Side-chain changes in a nanobody against a sigma-70 region 2 domain protein

The site posed a problem of mixed chemistry: on a mostly helical surface, acidic and basic side chains lay among tyrosines and other less polar residues, and a binder had to accommodate all of them at once. The target was an RNA polymerase sigma-70 region 2 domain-containing protein from Bacillota, or possibly one domain of it, and the binder was a nanobody.

Target sequence: MKHSVLSLEEYFIRTGFYDLLPLATEIAENLRFSQEEMSEAVCKVYDKFYRYPPTRNRTAWFGLVFKEKLFEARGDLLSLQSQK

Starting nanobody: EVQVVESGGGLVQPGGSLRLSCAASGFTSDEYINSIAWYRQAPGNQHERVAIIYHGGLTFYRDSVKGRFTISRDNAKNTGYLQMNSLKSEDTAVYYCATTVPNRGSPGNDRIYWGQGTQVTVSS

Structure prediction before any mutation:
């Protein structure tokens, strides 16, 4: 059975962080996170941005928050795998 | 203690509609729901995510339900909804609501709360 999944680029486009995909990729590759974890993480960054937008230096803010959200996304995905 | 309760399941004929609700309660003052997701499981199958909605309103759907199902949420009521239109026999399953609550001080330690499930049966 074929699964259709949004590409990583579509997640970054739809969340409004496509300009930061190279930075996000560097962070995730250095910490050895998957593209699935990146997709979930950028959605979590979107939620935080919506609730608590940065007042300055969007790029530095993104770098810190995205890293935090990668770990949260890994935890969520592991929990979902245990549910099957 | 957070509790999640699904409702709105039932028996419907092909082409019919159902609206599922997912009510969450028991939050402390510093907790919020990050995402609300609907999963389903038919007998003999793995759980699959049907739809997810984030606090800011961003949604994602499984391809097989896209255009037929619509997820929404009311953040003031901590309630999610799944409008299911044009139902097919292959949509028959137990539907589960899952809510995620971020743990701000401990990345990777998010809490997921599941409901008990609500049966959806699409049959002639």
């Amino acid at each position: 059975m074929k699964h259709s999944v949004l590409s990583l680029e579509e997640y970054f486009i739809r969340t409004g962080f496509y300009d930061l995909l190279p930075l996000a990729t560097e962070i995730a590759e250095n910490l050895r996170f998957s593209q699935e974890e990146m997709s979930e993480a950028v959605c979590k960054v979107y939620d935080k941005f919506y609730r608590y937008p940065p007042t300055r230096n969007r790029t530095a803010w993104f770098g810190l928050v995205f890293k935090e959200k990668l770990f949260e996304a890994r935890g969520d995905l592991l929990s979902l795998q245990s549910q099957k | 203690e957070v509790q999640v309760v699904e409702s709105g399941g039932g028996l419907v004929q092909p082409g019919g509609s159902l609206r599922l609700s997912c009510a969450a309660s028991g939050f402390t003052s510093d907790e919020y729901i990050n995402s609300i997701a609907w999963y389903r499981q038919a007998p003999g199958n793995q759980h699959e995510r049907v739809a997810i909605i984030y606090h800011g309103g961003l949604t994602f759907y499984r391809d097989s339900v896209k255009g037929r199902f619509t997820i929404s949420r009311d953040n003031a009521k901590n309630t999610g909804y799944l409008q299911m239109n044009s139902l097919k026999s292959e949509d028959t399953a137990v539907y589960y609501c899952a809510t995620t609550v971020p743990n701000r001080g401990s990345p990777g330690n998010d809490r997921i709360y599941w409901g008990q499930g609500t049966q959806v049966t699409v049959s002639s």

Numbering ran sequentially along each chain, with no antibody scheme. All structures and effects on binding were computed estimates, untested by experiment. At each step a script made changes to the template, the best design up to that point.

Step 1 put aspartate in place of both Phe60 in the binder's CDR2 loop and Asn103 in CDR3. Phe60 had rested against target Leu6, Tyr11, Arg14 and Cys43, while Asn103 had grazed target Glu72. The variant was a poorer predicted binder. It had no reliable pose, but a carboxylate probably suited the largely nonpolar patch under Phe60 badly.

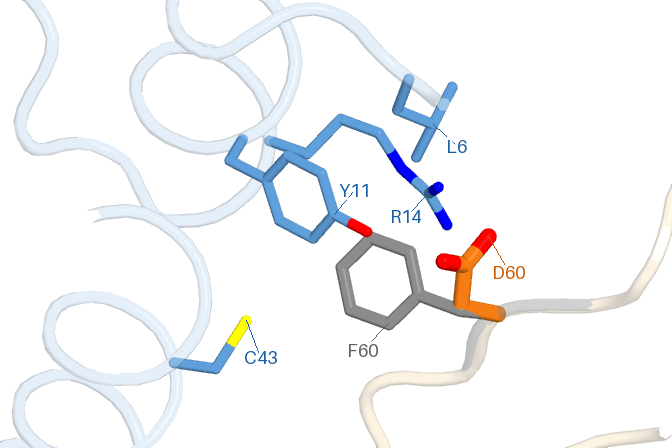
Aspartate (new, orange) in place of binder Phe60 (old, gray), overlaid on the earlier pose, with target Leu6, Tyr11, Arg14 and Cys43 (blue). Only one of the repeated predictions is pictured each time, with dashes for its possible hydrogen bonds; the text goes by what most predictions agree on, which may be fewer bonds.

Step 2 tried arginine in place of binder Tyr54 and glutamate in place of Phe60. Tyr54, also in CDR2, had hydrogen-bonded to target Glu40 and touched Cys43 and Asp47, beside the Phe60 patch. Predicted affinity was lower, and the binder could not be placed with confidence. Trading aromatic rings for charges may have cost packing around target Cys43.

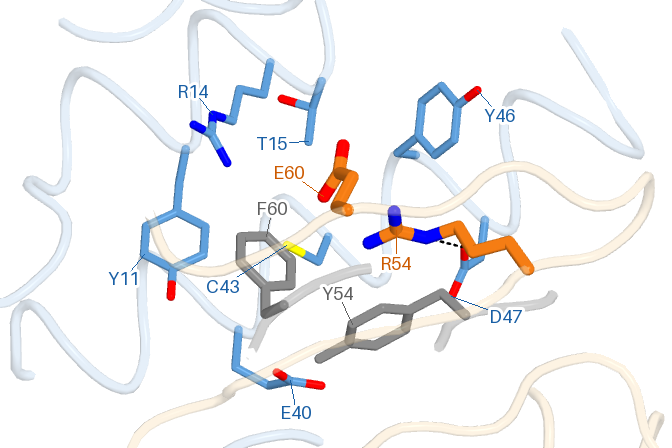
Arginine and glutamate in place of binder Tyr54 and Phe60, with target Tyr11, Arg14, Glu40, Cys43 and Asp47.

Step 3 placed lysine at binder His55 and tryptophan at Leu58, both in CDR2. The histidine had touched target Arg51 and made a backbone hydrogen bond with Asp47; the leucine had met target Arg14 and Tyr46. The pair was predicted to weaken binding. No dependable structure emerged to explain why.

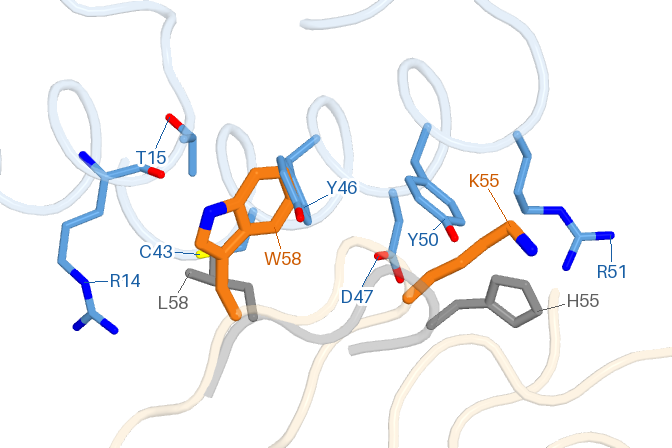
Lysine and tryptophan in place of binder His55 and Leu58, overlaid on the earlier pose, with target Arg14, Tyr46, Asp47 and Arg51.

Step 4 put phenylalanine in place of binder Gly56, which had backbone hydrogen bonds with target Tyr46 and Asp47, and leucine in place of Phe60 on the target's Tyr11 patch. Predicted affinity was about the same, and the template was kept. In a different pose, Phe56 lay against target Tyr46 and Asp47, and Leu60 against target Tyr11, Ser39, Glu40 and Cys43. A gain may have offset a loss.

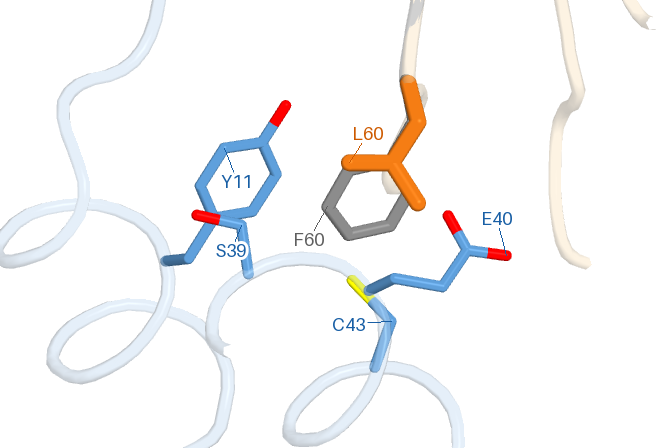
Leucine in place of binder Phe60, with the old binder overlaid on the new pose beside target Tyr11, Ser39, Glu40 and Cys43.

Step 5 introduced arginine in place of Tyr32 in CDR1 and leucine in place of Pro102 in CDR3. The tyrosine had leaned on target Arg51, and the proline had just reached target Glu72. This design was predicted to bind worse. Its pose was uncertain, leaving repulsion between binder Arg32 and target Arg51 as only a possibility.

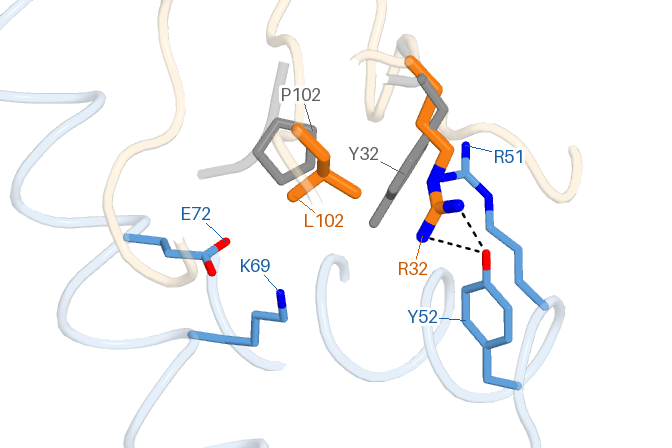
Arginine and leucine in place of binder Tyr32 and Pro102, with target Arg51, Tyr52, Lys69 and Glu72.

Step 6 again put leucine in place of binder Phe60, over target Tyr11 and Cys43, now with isoleucine in place of CDR3's Arg104, which had no lasting contact. Predicted affinity was lower, with no trustworthy pose. Leucine's smaller surface may have been a cost that Phe56 had masked in step 4.

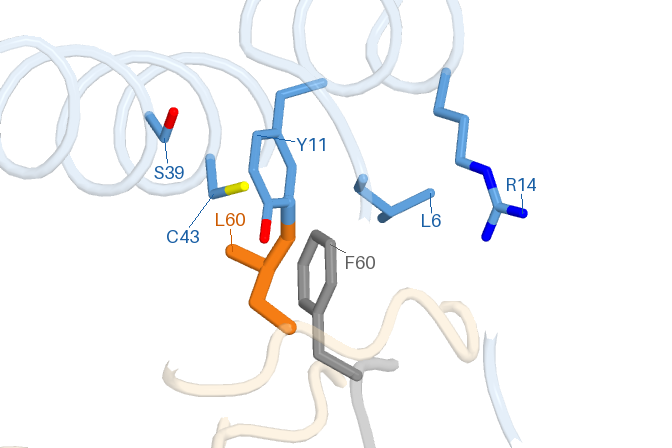
Leucine in place of binder Phe60, with target Leu6, Tyr11, Arg14, Ser39 and Cys43.

Step 7 put phenylalanine in place of both His55 and Gly56, the binder residues beside target Tyr46, Asp47 and Arg51. The result was a far better predicted binder and became the template. The pose shifted, setting Phe55 on target Tyr50 and Phe56 on target Tyr46. Binder Leu58 moved from target Tyr46 to Tyr11 and Cys43, and binder Asp110 lost its salt bridge to target Lys44. Covering tyrosines one helical turn apart with aromatic rings probably outweighed that loss.

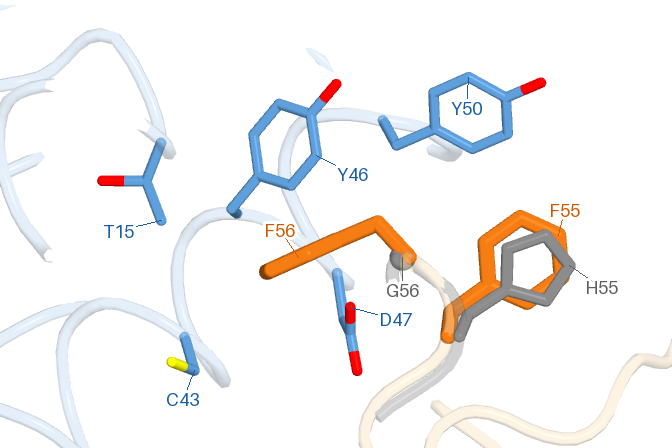
Phenylalanines in place of binder His55 and Gly56, with the old binder overlaid on the new pose beside target Tyr46, Asp47 and Tyr50.

Step 8 tried phenylalanine in place of binder Leu58, then on target Tyr11 and Cys43, and aspartate in place of binder Asn103, which had brushed target Lys48 and Tyr52. The changes were expected to enhance affinity, and both were carried forward. Phe58 spanned target Leu6, Tyr11, Arg14, Thr15, Cys43 and Tyr46, while Asp103 made a backbone hydrogen bond with target Lys48. Fuller packing, a better anchored CDR3 or both could have been responsible.

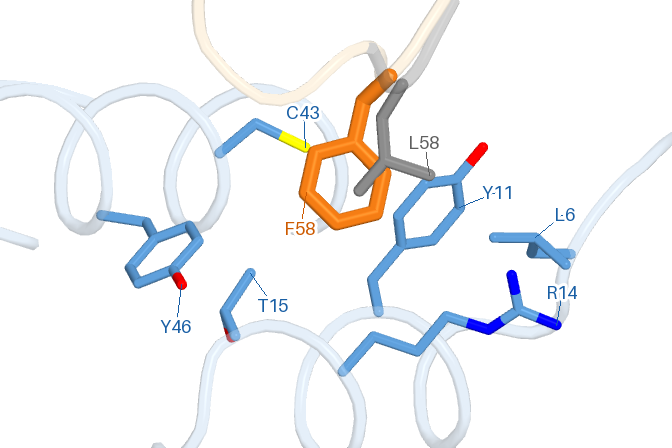
Phenylalanine in place of binder Leu58, with target Leu6, Tyr11, Arg14, Thr15, Cys43 and Tyr46.

Step 9 put proline in place of Asp103 and arginine in place of Gly105, CDR3 residues that both had backbone hydrogen bonds with target Lys48. Predicted affinity was far lower. Pro103 bonded instead to target Tyr52, which Arg105 scarcely reached, and binder Asp30 lost a salt bridge to target Arg51. Stiffening the backbone and removing a glycine probably reshaped the loop.

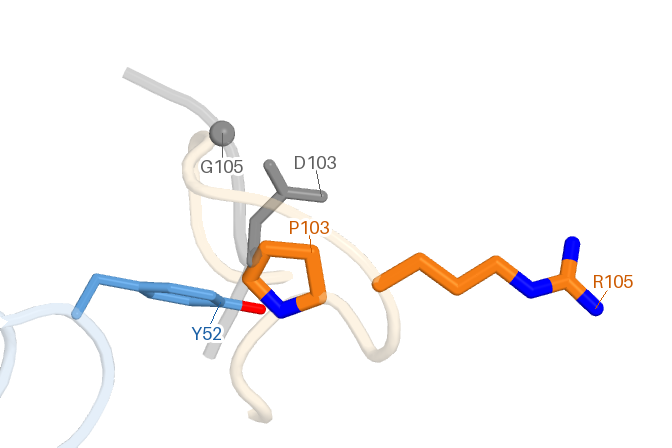
Proline and arginine in place of binder Asp103 and Gly105, with the old binder overlaid on the new pose beside target Tyr52.

Step 10 set serine in place of binder Pro102, by then against target Arg51 and Tyr52, and restored asparagine in place of binder Asp103, a partner of target Lys48. The variant was predicted to bind much worse. In a shifted pose, Ser102 hydrogen-bonded to target Arg51, but Asn103 held no stable contact. The new bond apparently could not repay the lost packing and anchoring.

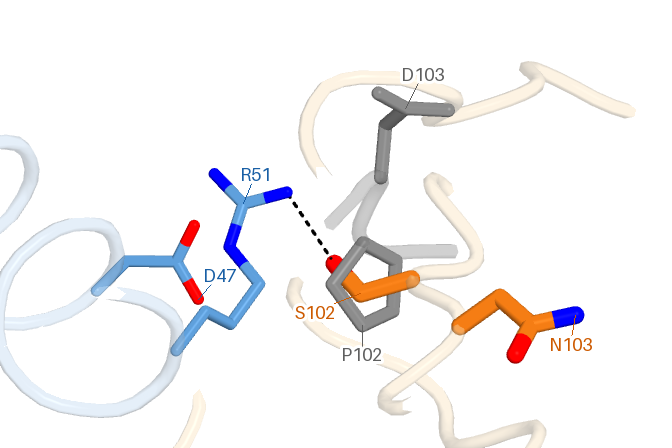
Serine and asparagine in place of binder Pro102 and Asp103, with the old binder overlaid on the new pose beside target Asp47 and Arg51.

Step 11 put tryptophan in place of CDR1's Asp30 and asparagine in place of CDR3's Gly108. Asp30 had held target Arg51 by a salt bridge and a backbone hydrogen bond; Gly108 had backbone bonds with target Lys48 and Glu68. The pair was expected to reduce affinity sharply. Trp30 found no regular partner, and Asn108 only skimmed the glycine's former ones. Losing polar anchors in both loops was the likely cause.

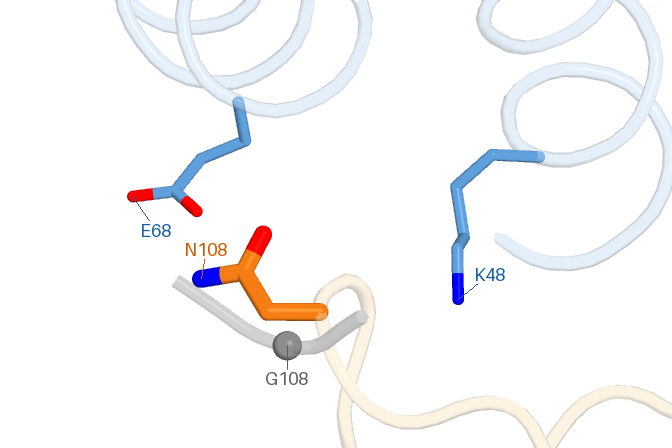
Asparagine in place of binder Gly108, with target Lys48 and Glu68.

Step 12 tried isoleucine in place of CDR2's Thr59 and histidine in place of CDR3's Pro107, which had lightly touched target Tyr11 and Glu68, respectively. This was a poorer predicted binder. The new side chains also stayed peripheral, but binder Asp30, Phe55 and Gly105 lost polar links to the target, suggesting an indirect effect through loop shape.

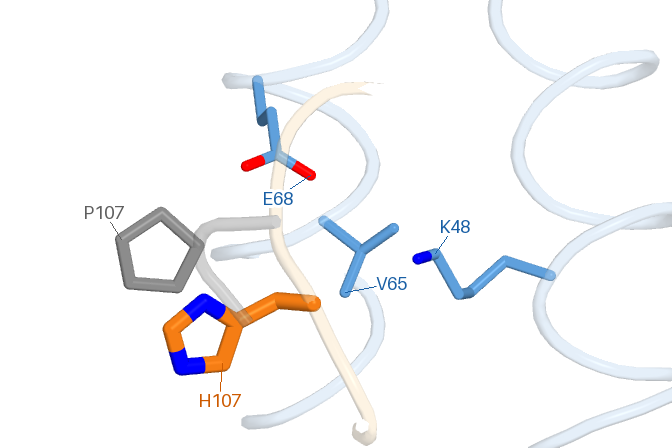
Histidine in place of binder Pro107, with the old binder overlaid on the new pose beside target Lys48, Val65 and Glu68.

Step 13 put serine in place of binder Phe56, which had covered target Tyr46 and Tyr50, and alanine in place of CDR3's Asp110. That aspartate had a salt bridge to target Lys69 and a backbone hydrogen bond with the like-charged target Glu72. The changes were predicted to weaken binding greatly. The pose moved, Ser56 kept only target Tyr46, and Ala110 disengaged. Lost aromatic cover and charge pairing probably outweighed any relief of repulsion.

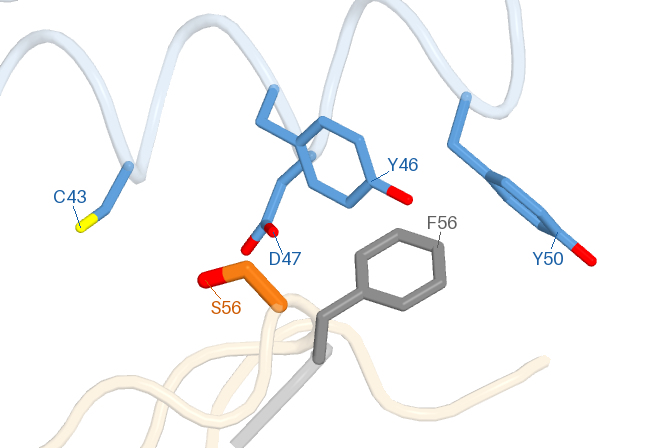
Serine in place of binder Phe56, with target Cys43, Tyr46, Asp47 and Tyr50.

Step 14 introduced tyrosine in place of binder Phe58, seated in the patch between target Leu6 and Tyr46, and glycine in place of CDR3's Asn109, which had lain against target Glu72. Predicted affinity was much lower. Tyr58 lost target Thr15 and Tyr46, and Gly109 made only glancing contacts. The patch may have accommodated a hydroxyl poorly, or glycine may have loosened the loop.

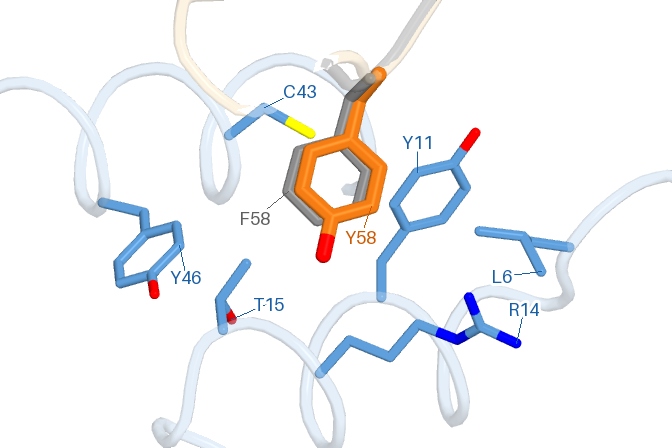
Tyrosine in place of binder Phe58, with target Leu6, Tyr11, Arg14, Thr15, Cys43 and Tyr46.

Step 15 put isoleucine in place of binder Phe56, on target Tyr46 and Tyr50, and leucine in place of binder Pro102, on target Arg51 and Tyr52. Predicted binding was essentially unchanged, so the template stayed. Ile56 met target Thr15 and Tyr46 and made a backbone hydrogen bond with Asp47, while Leu102 lay along target Asp47, Lys48 and Arg51. Other sizeable nonpolar side chains seemed able to supply comparable packing.

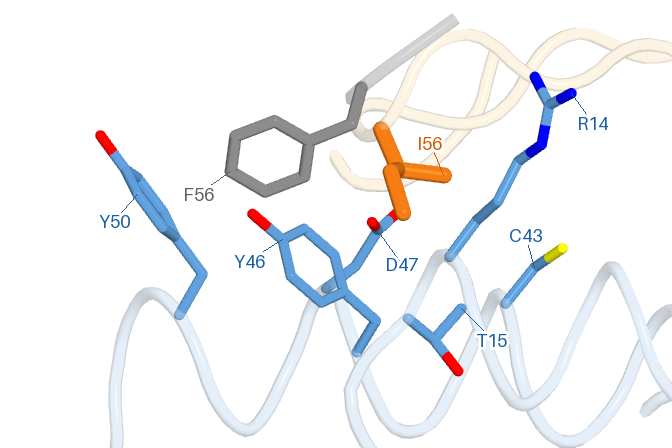
Isoleucine in place of binder Phe56, with target Thr15, Tyr46, Asp47 and Tyr50.

Step 16 tried isoleucine in place of binder Phe60, which had touched target Tyr11, Ser39, Glu40 and Cys43, and valine in place of binder Gly108, the backbone partner of target Lys48 and Glu68. The design was predicted to bind far worse and gave no credible pose. Beta-branched residues may have matched neither the ring's flat surface nor the glycine's backbone freedom.

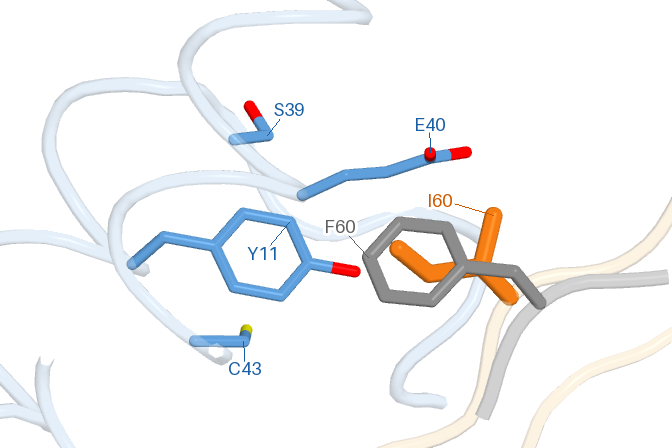
Isoleucine in place of binder Phe60, with target Tyr11, Ser39, Glu40 and Cys43.

Step 17 put tryptophan in place of binder Gly105, hydrogen-bonded to target Lys48, and arginine in place of binder Asn109, against target Glu72. A much poorer predicted binder resulted. Trp105 made no persistent contact, Arg109 hardly reached target Lys48, and binder Gly108 lost its bond to that lysine. Added bulk and positive charge plausibly disturbed the loop's fit around it.

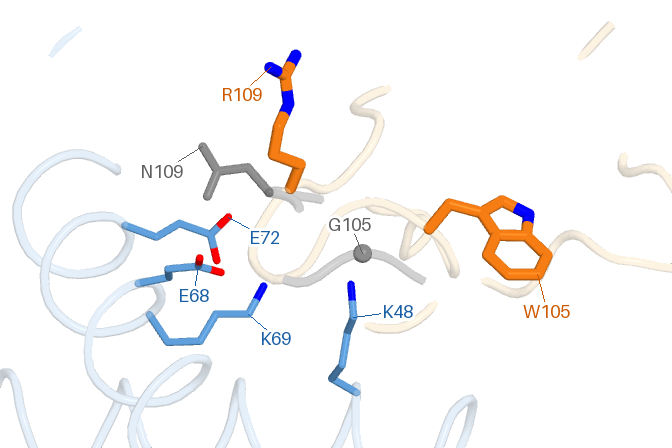
Tryptophan and arginine in place of binder Gly105 and Asn109, with target Lys48, Glu68, Lys69 and Glu72.

Step 18 set serine in place of CDR1's Asn34, which had touched target Asp47, and proline in place of binder Asn109, beside target Glu72. The pair was predicted to strengthen binding and entered the template. Ser34 hydrogen-bonded to target Asp47, and binder Tyr32 gained packing against target Asp47 and Tyr52. Pro109 only brushed target Glu68, Lys69 and Glu72, so any contribution from it probably came through loop shape.

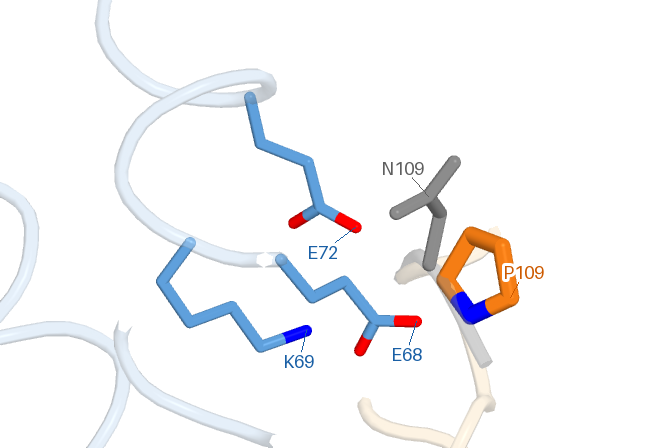
Proline in place of binder Asn109, with target Glu68, Lys69 and Glu72.

Step 19 put aspartate in place of binder Ser34, bonded to target Asp47, and alanine in place of binder Pro102, on target Tyr52. Predicted affinity was far lower. The pose shifted, Asp34 sat close to target Asp47, Ala102 met target Arg51, and binder Tyr32 lost its hold on target Asp47. Repulsion between carboxylates was a likely cause, though the smaller residue at 102 may have contributed.

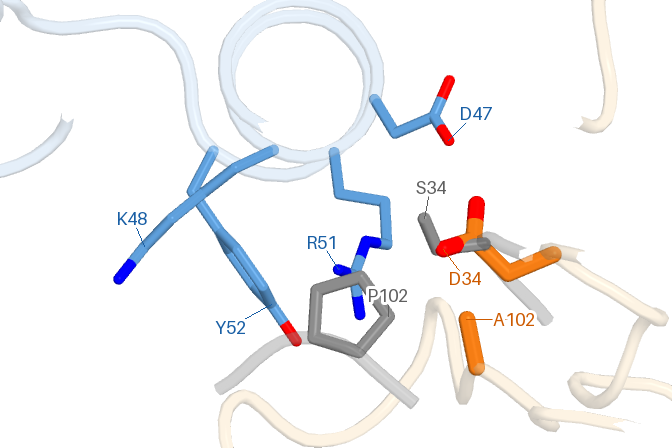
Aspartate and alanine in place of binder Ser34 and Pro102, with target Asp47, Lys48, Arg51 and Tyr52.

The best design came from step 18. It differed from the start at Ser34, Phe55, Phe56, Phe58, Asp103 and Pro109, and was a far better predicted binder with a confidently modeled interface.

Final nanobody: EVQVVESGGGLVQPGGSLRLSCAASGFTSDEYISSIAWYRQAPGNQHERVAIIYFFGFTFYRDSVKGRFTISRDNAKNTGYLQMNSLKSEDTAVYYCATTVPDRGSPGPDRIYWGQGTQVTVSS

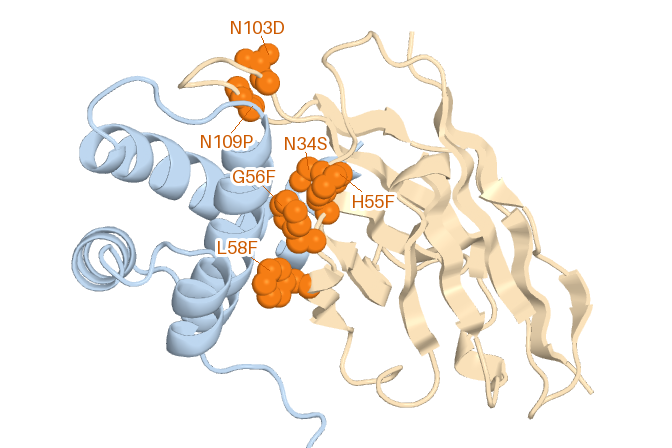
The final complex, with the target pale blue, the binder pale orange and side chains differing from the start as orange spheres.

Because changes came in pairs, preferences at single positions remained inferences. Above all, the predictions favored an aromatic CDR2: binder Phe55 and Phe56 over target Tyr50 and Tyr46, binder Phe58 and Phe60 around target Tyr11 and Cys43, and binder Tyr54 hydrogen-bonded to target Glu40, which also paired with framework Arg49. In CDR1 they favored a small neutral hydrogen-bond donor at 34, facing target Asp47, with binder Tyr32 packed alongside. In CDR3 they favored Asp103, Gly105 and Gly108 making backbone bonds along target Lys48 and Glu68, proline at 109, and binder Asp110 opposite target Lys69.

Binder positions 56 and 102 appeared to need nonpolar bulk, with some latitude in shape. The predictions argued against charged or smaller side chains at binder position 60, hydroxyls at 56 or 58, an acid at 34, and larger residues in place of the glycines at 105 and 108.